Biochemist: The target is ribosomal RNA small subunit methyltransferase G from Enterobacterales.

Target sequence: MEQSIQPDVSAGSQRNVGTPYSRQHSRCAVSSGTAFIDVGTGPGLPGIPLAIVLPDAHFTLLDSLGKRVRFLRQVQHELKLENITPVQSRVEAYPSEPPFDGVISRAFASLNDMVSWCHHLPGEKGRFYALKGQLPGDEIASLPDNFSVESVEKLRVPQLEGERHLVIIKSNKV

Starting binder: MKKYEKLLKELEEAAEKKDIDGIEKVIIELYIILLEMAKGNKEFPKEDISILGEIFDIIFEIVDEE

Computed backbone of the complex, before any changes:
């Protein structure tokens, strides 16, 4: 009997103390806006799970490897996903227009690499969403001057399931 | 349900053998399950949430090894 403390969080207007509702919705609402690109998506992670739980947003799934993109198209066909676009391209060759609301990735070796390769993809108010295992303090300190960390969100309790961090990065435009 | 326990075992076996086709099959099954739950407009059952979390963690580790 597992008591995954039913986050009961989907209870909506439950008027008990506090609102566990917001915790569950935080995980689903990591993305604000409607157009996202998952760079280096591999077998579709995290882009496909996000597209499944956020059907009103659109996810471009970018990978340079043809075998990866063929798998993504197989998933698209089998699951009839209407809000994804698998694309085989190098990130530096992907067009900057129209811009994305969010650039998501877990594939870069460093945050500096992510923003350097992907800077042309988000719009003026767009954000980078970097999925990291460990808290990347050195990488944060090494970000180029025109980018800064807006927030770092811890995604999982580390006791049993490992650690995941979401680093949200913005362009510094004055 | 024990379907997820079978998937977890299959994923671990495929990963240990570096069986890319086997890993992809498990990933597709996982995506199908997630889609069915999302369409159900229901909270995920507690047992399913725990097992799905373990499967996602294993997949992330595999992808991170690249």
């Amino acid at each position: 009997m597992e008591q995954s403390i039913q986050p009961d969080v989907s209870a909506g207007s439950q008027r008990n103390v506090g609102t566990p509702y917001s915790r569950q919705h935080s995980r689903c609402a990591v993305s604000s806006g409607t157009a996202f690109i998952d760079v280096g998506t591999g077998p579709g992670l995290p882009g496909i799970p996000l597209a499944i739980v956020l059907p009103d947003a659109h996810f471009t799934l970018l990978d340079s490897l043809g075998k990866r993109v063929r798998f993504l198209r197989q998933v698209q066909h089998e699951l009839k996903l209407e809000n994804i676009t698998p694309v085989q391209s190098r990130v530096e060759a992907y067009p900057s227009e129209p811009p994305f609301d969010g650039v998501i990735s877990r594939a870069f070796a460093s945050l500096n690499d992510m923003v350097s390769w992907c800077h042309h993809l988000p719009g003026e108010k767009g954000r980078f969403y970097a999925l990291k295992g460990q808290l990347p303090g050195d990488e944060i300190a090494s970000l180029p001057d025109n980018f800064s960390v807006e927030s770092v969100e811890k995604l999982r309790v580390p006791q049993l399931e490992g650690e995941r961090h979401l680093v949200i990065i913005k362009s510094n435009k004055v | 349900m024990k379907k997820y326990e079978k998937l977890l075992k299959e994923l671990e076996e495929a990963a240990e053998k570096k069986d890319i086709d086997g890993i992809e099959k498990v990933i597709i099954e996982l995506y199908i399950i997630l889609l069915e739950m999302a369409k159900g407009n229901k909270e995920f059952p507690k047992e399913d949430i725990s097992i799905l979390g373990e499967i996602f963690d294993i997949i992330f580790e595999i992808v991170d090894e690249e």

Structural biologist: All structures here are computed, so every effect on binding is a prediction rather than a measurement.

Biochemist: In the binder's second helix, Leu35 rests against the target's Ile52 and Leu79. What does L35N do?

Structural biologist: It comes out level in the prediction, so the starting design stays the running best. The binder shifts, but asparagine keeps both contacts, suggesting this spot tolerates a polar residue.

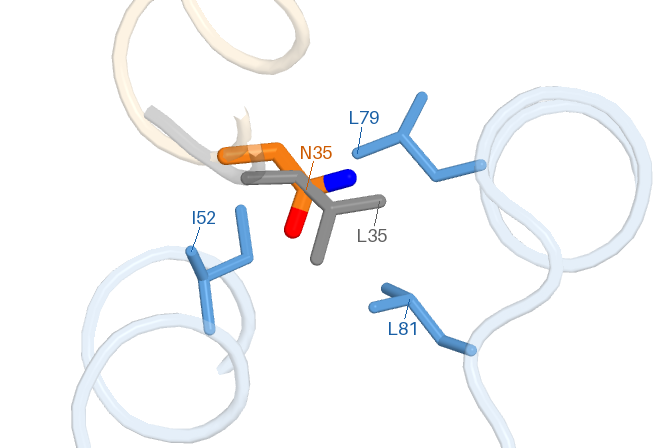
L35N near the target's Ile52 and Leu79, with the old side chain gray, the new one orange and target residues blue. Each close-up shows one of several predicted models, with close polar atoms joined by dashes; a bond that most other predictions lack is treated as absent in the text.

Biochemist: And L35Y with E24S, where the binder's Glu24 touches the target's Phe71?

Structural biologist: That variant comes out behind. Serine still meets Phe71, and tyrosine adds the target's Leu81, so the contacts don't explain the loss.

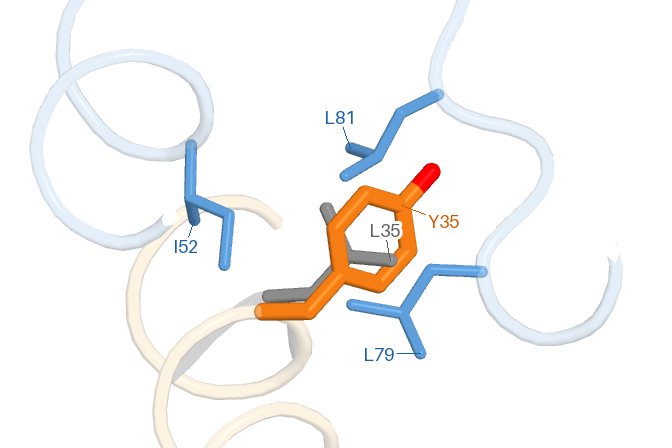
L35Y beside the target's Ile52, Leu79 and Leu81.

Biochemist: What about E24I with F60E? The binder's third-helix Phe60 touches the target's Leu45 and Arg106, and makes a backbone hydrogen bond with the latter.

Structural biologist: The prediction puts it far behind, with no reliable placement. Charge against Leu45 may be costly, though either change could be responsible.

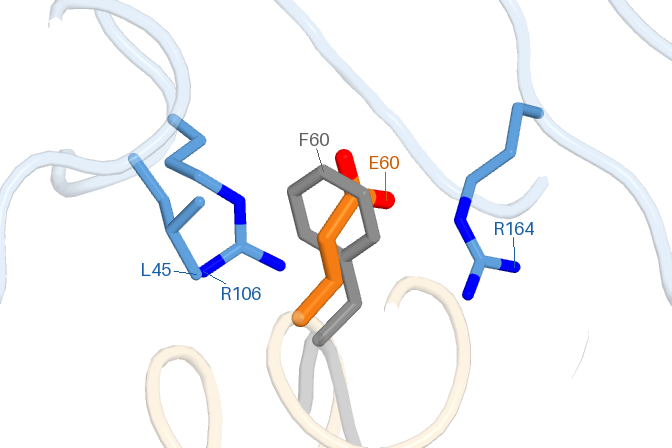
F60E overlaid on the earlier pose, near the target's Leu45 and Arg106.

Biochemist: The binder's Tyr31 hydrogen-bonds to the target's Pro43 backbone amid Leu45, Ile48, Pro49 and Val75, while binder Ile32 touches Leu79. How do Y31F and I32E fare?

Structural biologist: They come out about even. Phenylalanine loses the hydrogen bond but keeps the nonpolar contacts, which may matter more. Glutamate still touches Leu79, though near the target's like-charged Glu78.

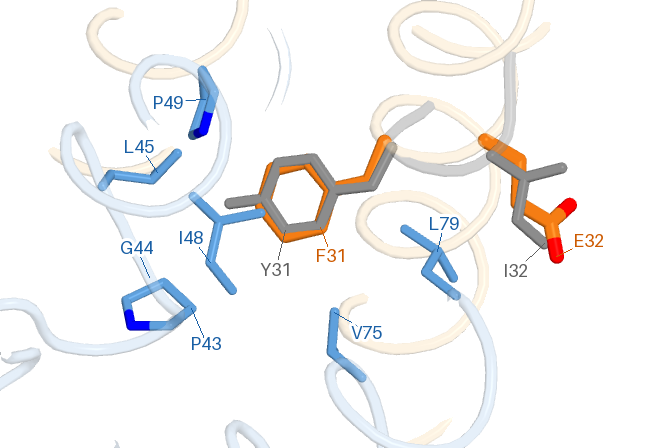
Y31F and I32E by the target's Pro43, Val75 and Leu79.

Biochemist: Suppose Y31R accompanies V63L, where the binder's Val63 touches the target's Pro43?

Structural biologist: That falls far behind in the prediction, without a dependable binding position. Arginine probably suits the greasy pocket poorly, but leucine could also crowd Pro43.

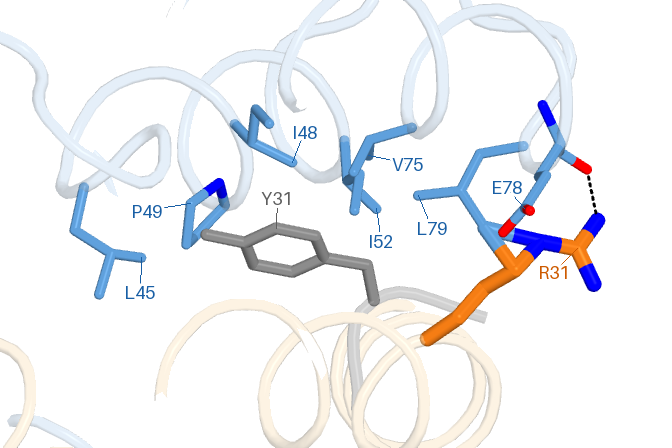
Y31R among the target's Leu45, Ile48, Pro49 and Val75.

Biochemist: And Y31F with A38Y? The binder's Ala38 only grazes the target's Ile52.

Structural biologist: The prediction is essentially unchanged. Tyr38 reaches the target's Val53 and Pro55 and hydrogen-bonds to the Val53 backbone, perhaps offsetting the bonds lost at binder positions 31 and 60.

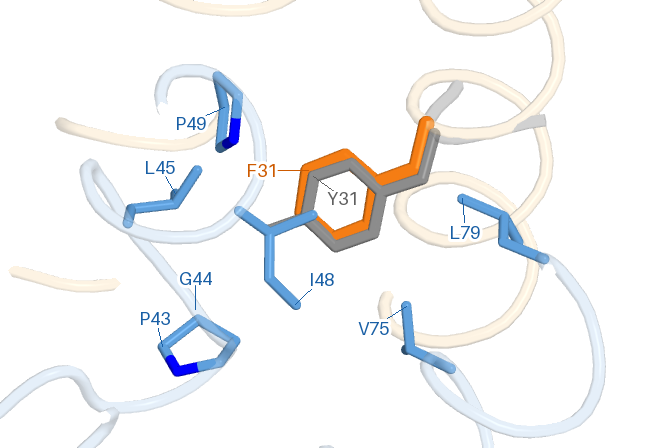
Y31F near the target's Pro43, Ile48 and Pro49.

Biochemist: What if A38I and V63A change those spots beside the target's Ile52 and Pro43?

Structural biologist: The pair comes out ahead and becomes the running best. Isoleucine lies against the target's Ile52 and Val53, while alanine keeps Pro43. Better nonpolar fit may outweigh the lost salt bridge between binder Asp57 and target Arg164, though neither change is isolated.

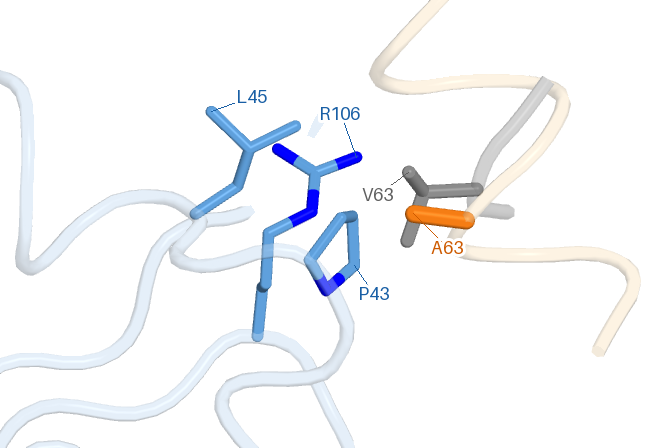
V63A beside the target's Pro43, Leu45 and Arg106.

Biochemist: The binder's Ile28 meets the target's Phe71, Gln74 and Glu78, while its Ile33 has no stable partner. What about I28L with I33L?

Structural biologist: This variant comes out behind in the prediction. Leu28 trades Gln74 for Val75, Leu33 makes no lasting contact, and binder Ile38 leaves Ile52. Other contacts form, so the cause is unclear.

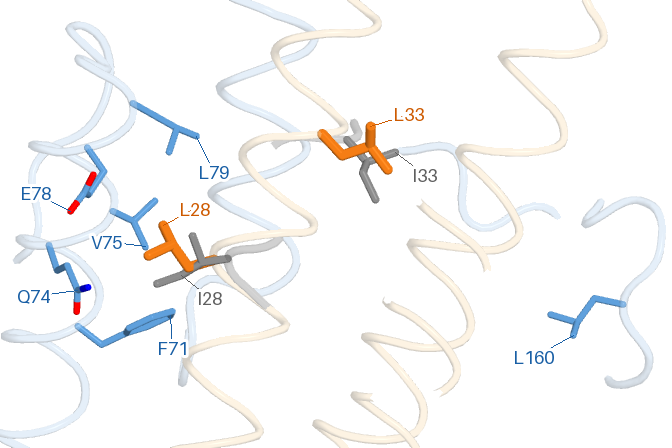
I28L and I33L, with the target's Phe71, Gln74, Val75 and Glu78.

Biochemist: How does E24R do alone, at the contact with the target's Phe71?

Structural biologist: It lands far behind. Arginine still touches Phe71, but the binder moves and its Phe56 loses the target's Pro49. Repulsion from the target's nearby Lys67 and Arg68 is a plausible reason.

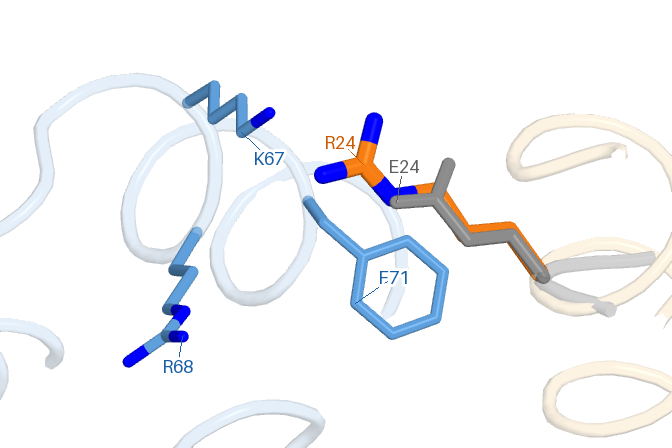
E24R near the target's Lys67, Arg68 and Phe71.

Biochemist: The binder's Ile27 touches the target's Pro43 and Phe71. What happens with I27A plus Y31F?

Structural biologist: They come out far behind in the prediction, with no trustworthy pose. Since Y31F is tolerated in other pairings, suspicion falls on losing isoleucine's bulk, alone or together with the hydroxyl.

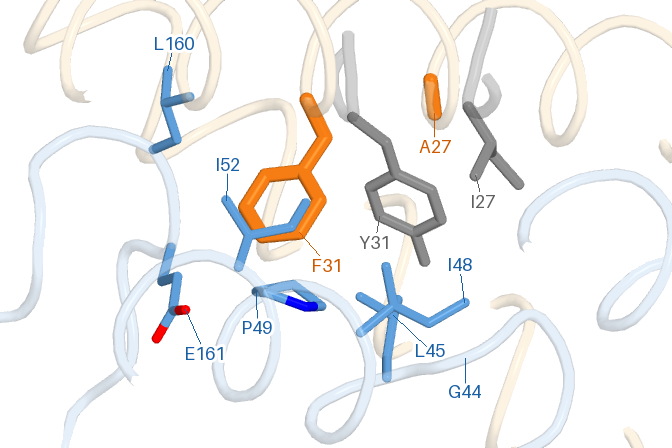
Y31F and I27A overlaid on the earlier pose, near the target's Leu45, Ile48 and Pro49.

Biochemist: And F60W, where phenylalanine lies against the target's Leu45 and Arg106?

Structural biologist: It comes out ahead and is the new running best. Tryptophan keeps both partners and adds the target's Pro46 and Leu131, so the larger ring likely fills spare room. The Asp57 bridge to target Arg164 also returns.

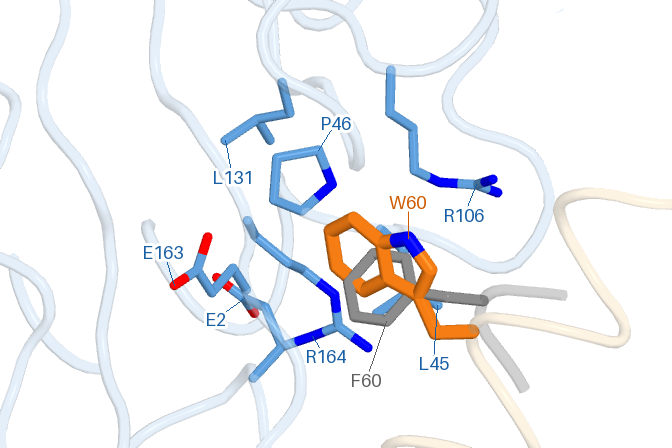
F60W among the target's Leu45, Pro46, Arg106 and Leu131.

Biochemist: The binder's Leu34 touches the target's Pro49 and Ile52. How about L34E with L35I, next to Ile52 and Leu79?

Structural biologist: The prediction places them behind. Both keep their partners, but binder Ile28 loses Gln74 and Glu78. Charge on a nonpolar patch may hurt, as may isoleucine's different branching.

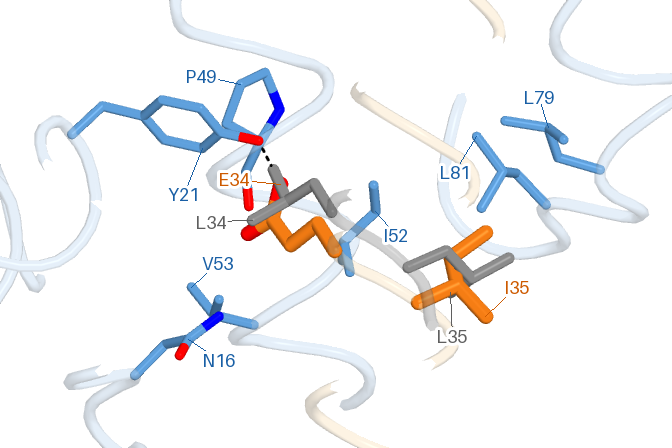
L34E and L35I by the target's Pro49, Ile52 and Leu79.

Biochemist: What about L35N at that same spot, with K2N in a binder loop lacking steady target contact?

Structural biologist: This variant comes out ahead, and both changes join the running best. Asn35 keeps Ile52 and Leu79, while Asn2 gains no partner. As the binder resettles, its Tyr31 reaches Leu79 and its Ala63 makes a backbone hydrogen bond with Arg106, which may help. L35N alone is neutral in the starting design, so credit is uncertain.

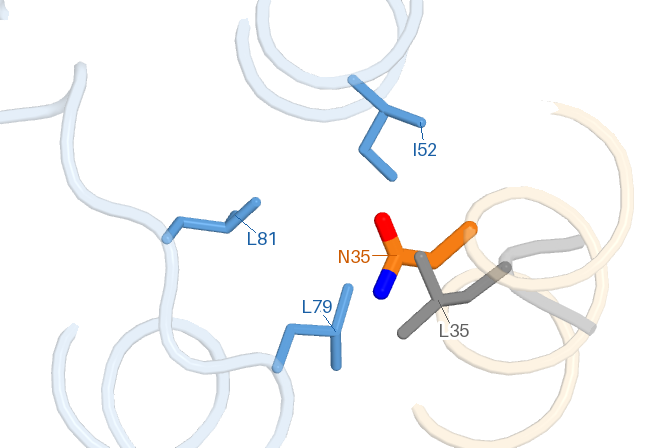
L35N beside the target's Ile52, Leu79 and Leu81.

Biochemist: And E24Q with Y31N, altering the binder's contacts with Phe71 and the pocket around Pro49?

Structural biologist: They come out far behind in the prediction. Glutamine keeps Phe71, but Asn31 retains only Leu79 and loses the bond to Pro43. An emptied pocket seems likely, although losing Glu24's charge may contribute.

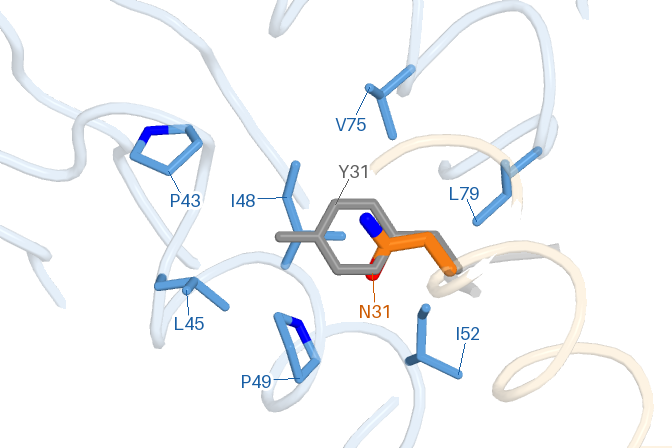
Y31N near the target's Pro43, Pro49, Val75 and Leu79.

Biochemist: The binder's Ala63 meets the target's Pro43 and Arg106, and its terminal Glu66 forms a salt bridge with the target's Arg68. What do A63D and E66R do?

Structural biologist: They drop far behind. Aspartate bridges to both target arginines, but Arg66 sits beside the like-charged Arg68, and binder residues 31, 56 and 60 each lose a nonpolar contact. The new bridges apparently cannot compensate.

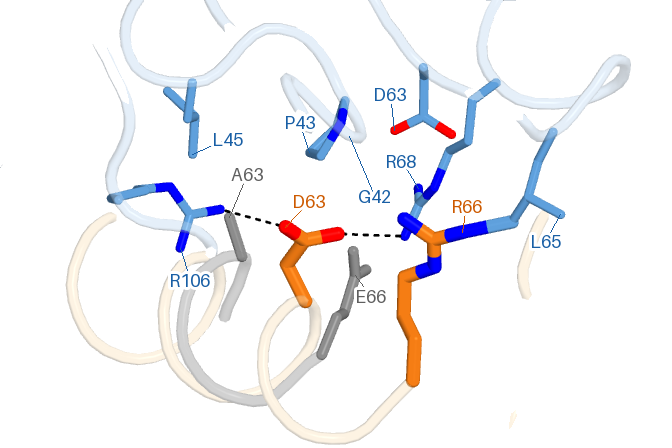
A63D and E66R near the target's Pro43, Arg68 and Arg106.

Biochemist: What about L34Y, by the target's Pro49 and Ile52, with I59V, where the binder's isoleucine just brushes Leu45?

Structural biologist: Ahead in the prediction, so it becomes the running best. Tyrosine adds the target's Val53, Pro158 and Gln159, hydrogen-bonding to the Pro158 backbone, while valine settles against Leu45. Reaching that additional loop probably helps, though the changes aren't separated.

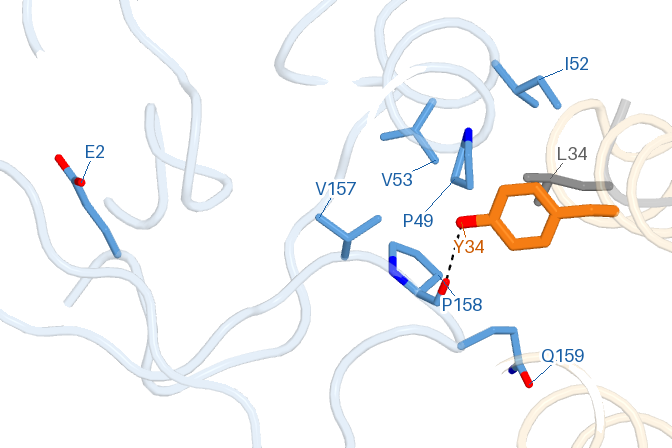
L34Y with the target's Pro49, Ile52, Pro158 and Gln159.

Biochemist: And I28L alone, against the target's Phe71, Gln74 and Glu78?

Structural biologist: It comes out level and isn't kept. Leucine adds Val75, and binder Asp21 and Glu24 bridge to the target's Lys67, but Tyr31 loses Leu79. The earlier setback may therefore reflect I33L or the different background.

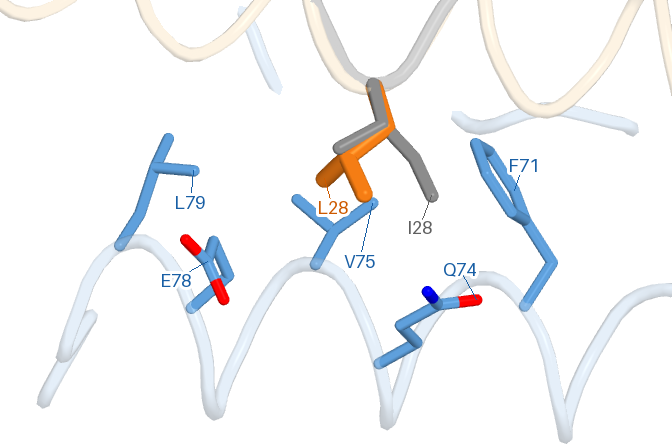
I28L beside the target's Phe71, Gln74, Val75 and Glu78.

Biochemist: Which design is best overall?

Structural biologist: The one carrying K2N, L34Y, L35N, A38I, I59V, F60W and V63A. It comes out far ahead of the start, with a confidently predicted interface.

Final binder: MNKYEKLLKELEEAAEKKDIDGIEKVIIELYIIYNEMIKGNKEFPKEDISILGEIFDIVWEIADEE

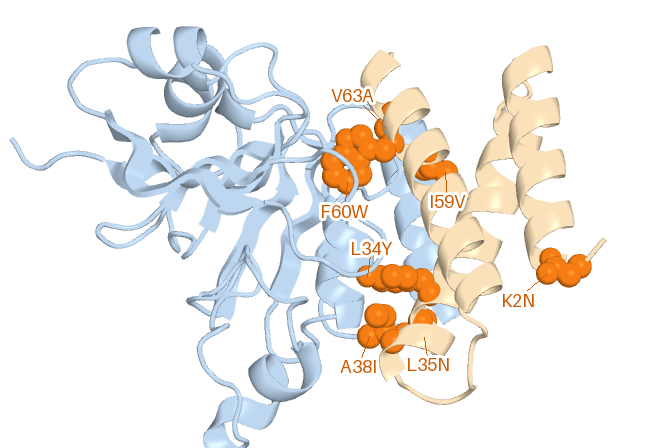
The final complex, with the target pale blue, the binder pale orange and changed side chains as orange spheres.

Biochemist: So what does this target want?

Structural biologist: The predictions favor binder aromatics over its nonpolar surface: a ring at 31 in the pocket by Ile48, Pro49 and Val75, tryptophan at 60 against Leu45, Pro46 and Leu131, and probably tyrosine at 34 reaching Pro158. Around them, they favor aliphatic side chains at 27, 28 and 38, accept asparagine at 35, and accommodate valine at 59 and alanine at 63. Acidic binder residues at 57, 64 and 66 pair with the target's Arg164, Arg106 and Arg68.

The clearest thing to avoid is arginine at binder position 24. Paired changes also warn, less certainly, against charge at 31, 34, 60 or 63, shrinking 27 or 31 substantially, and reversing the charge at 66.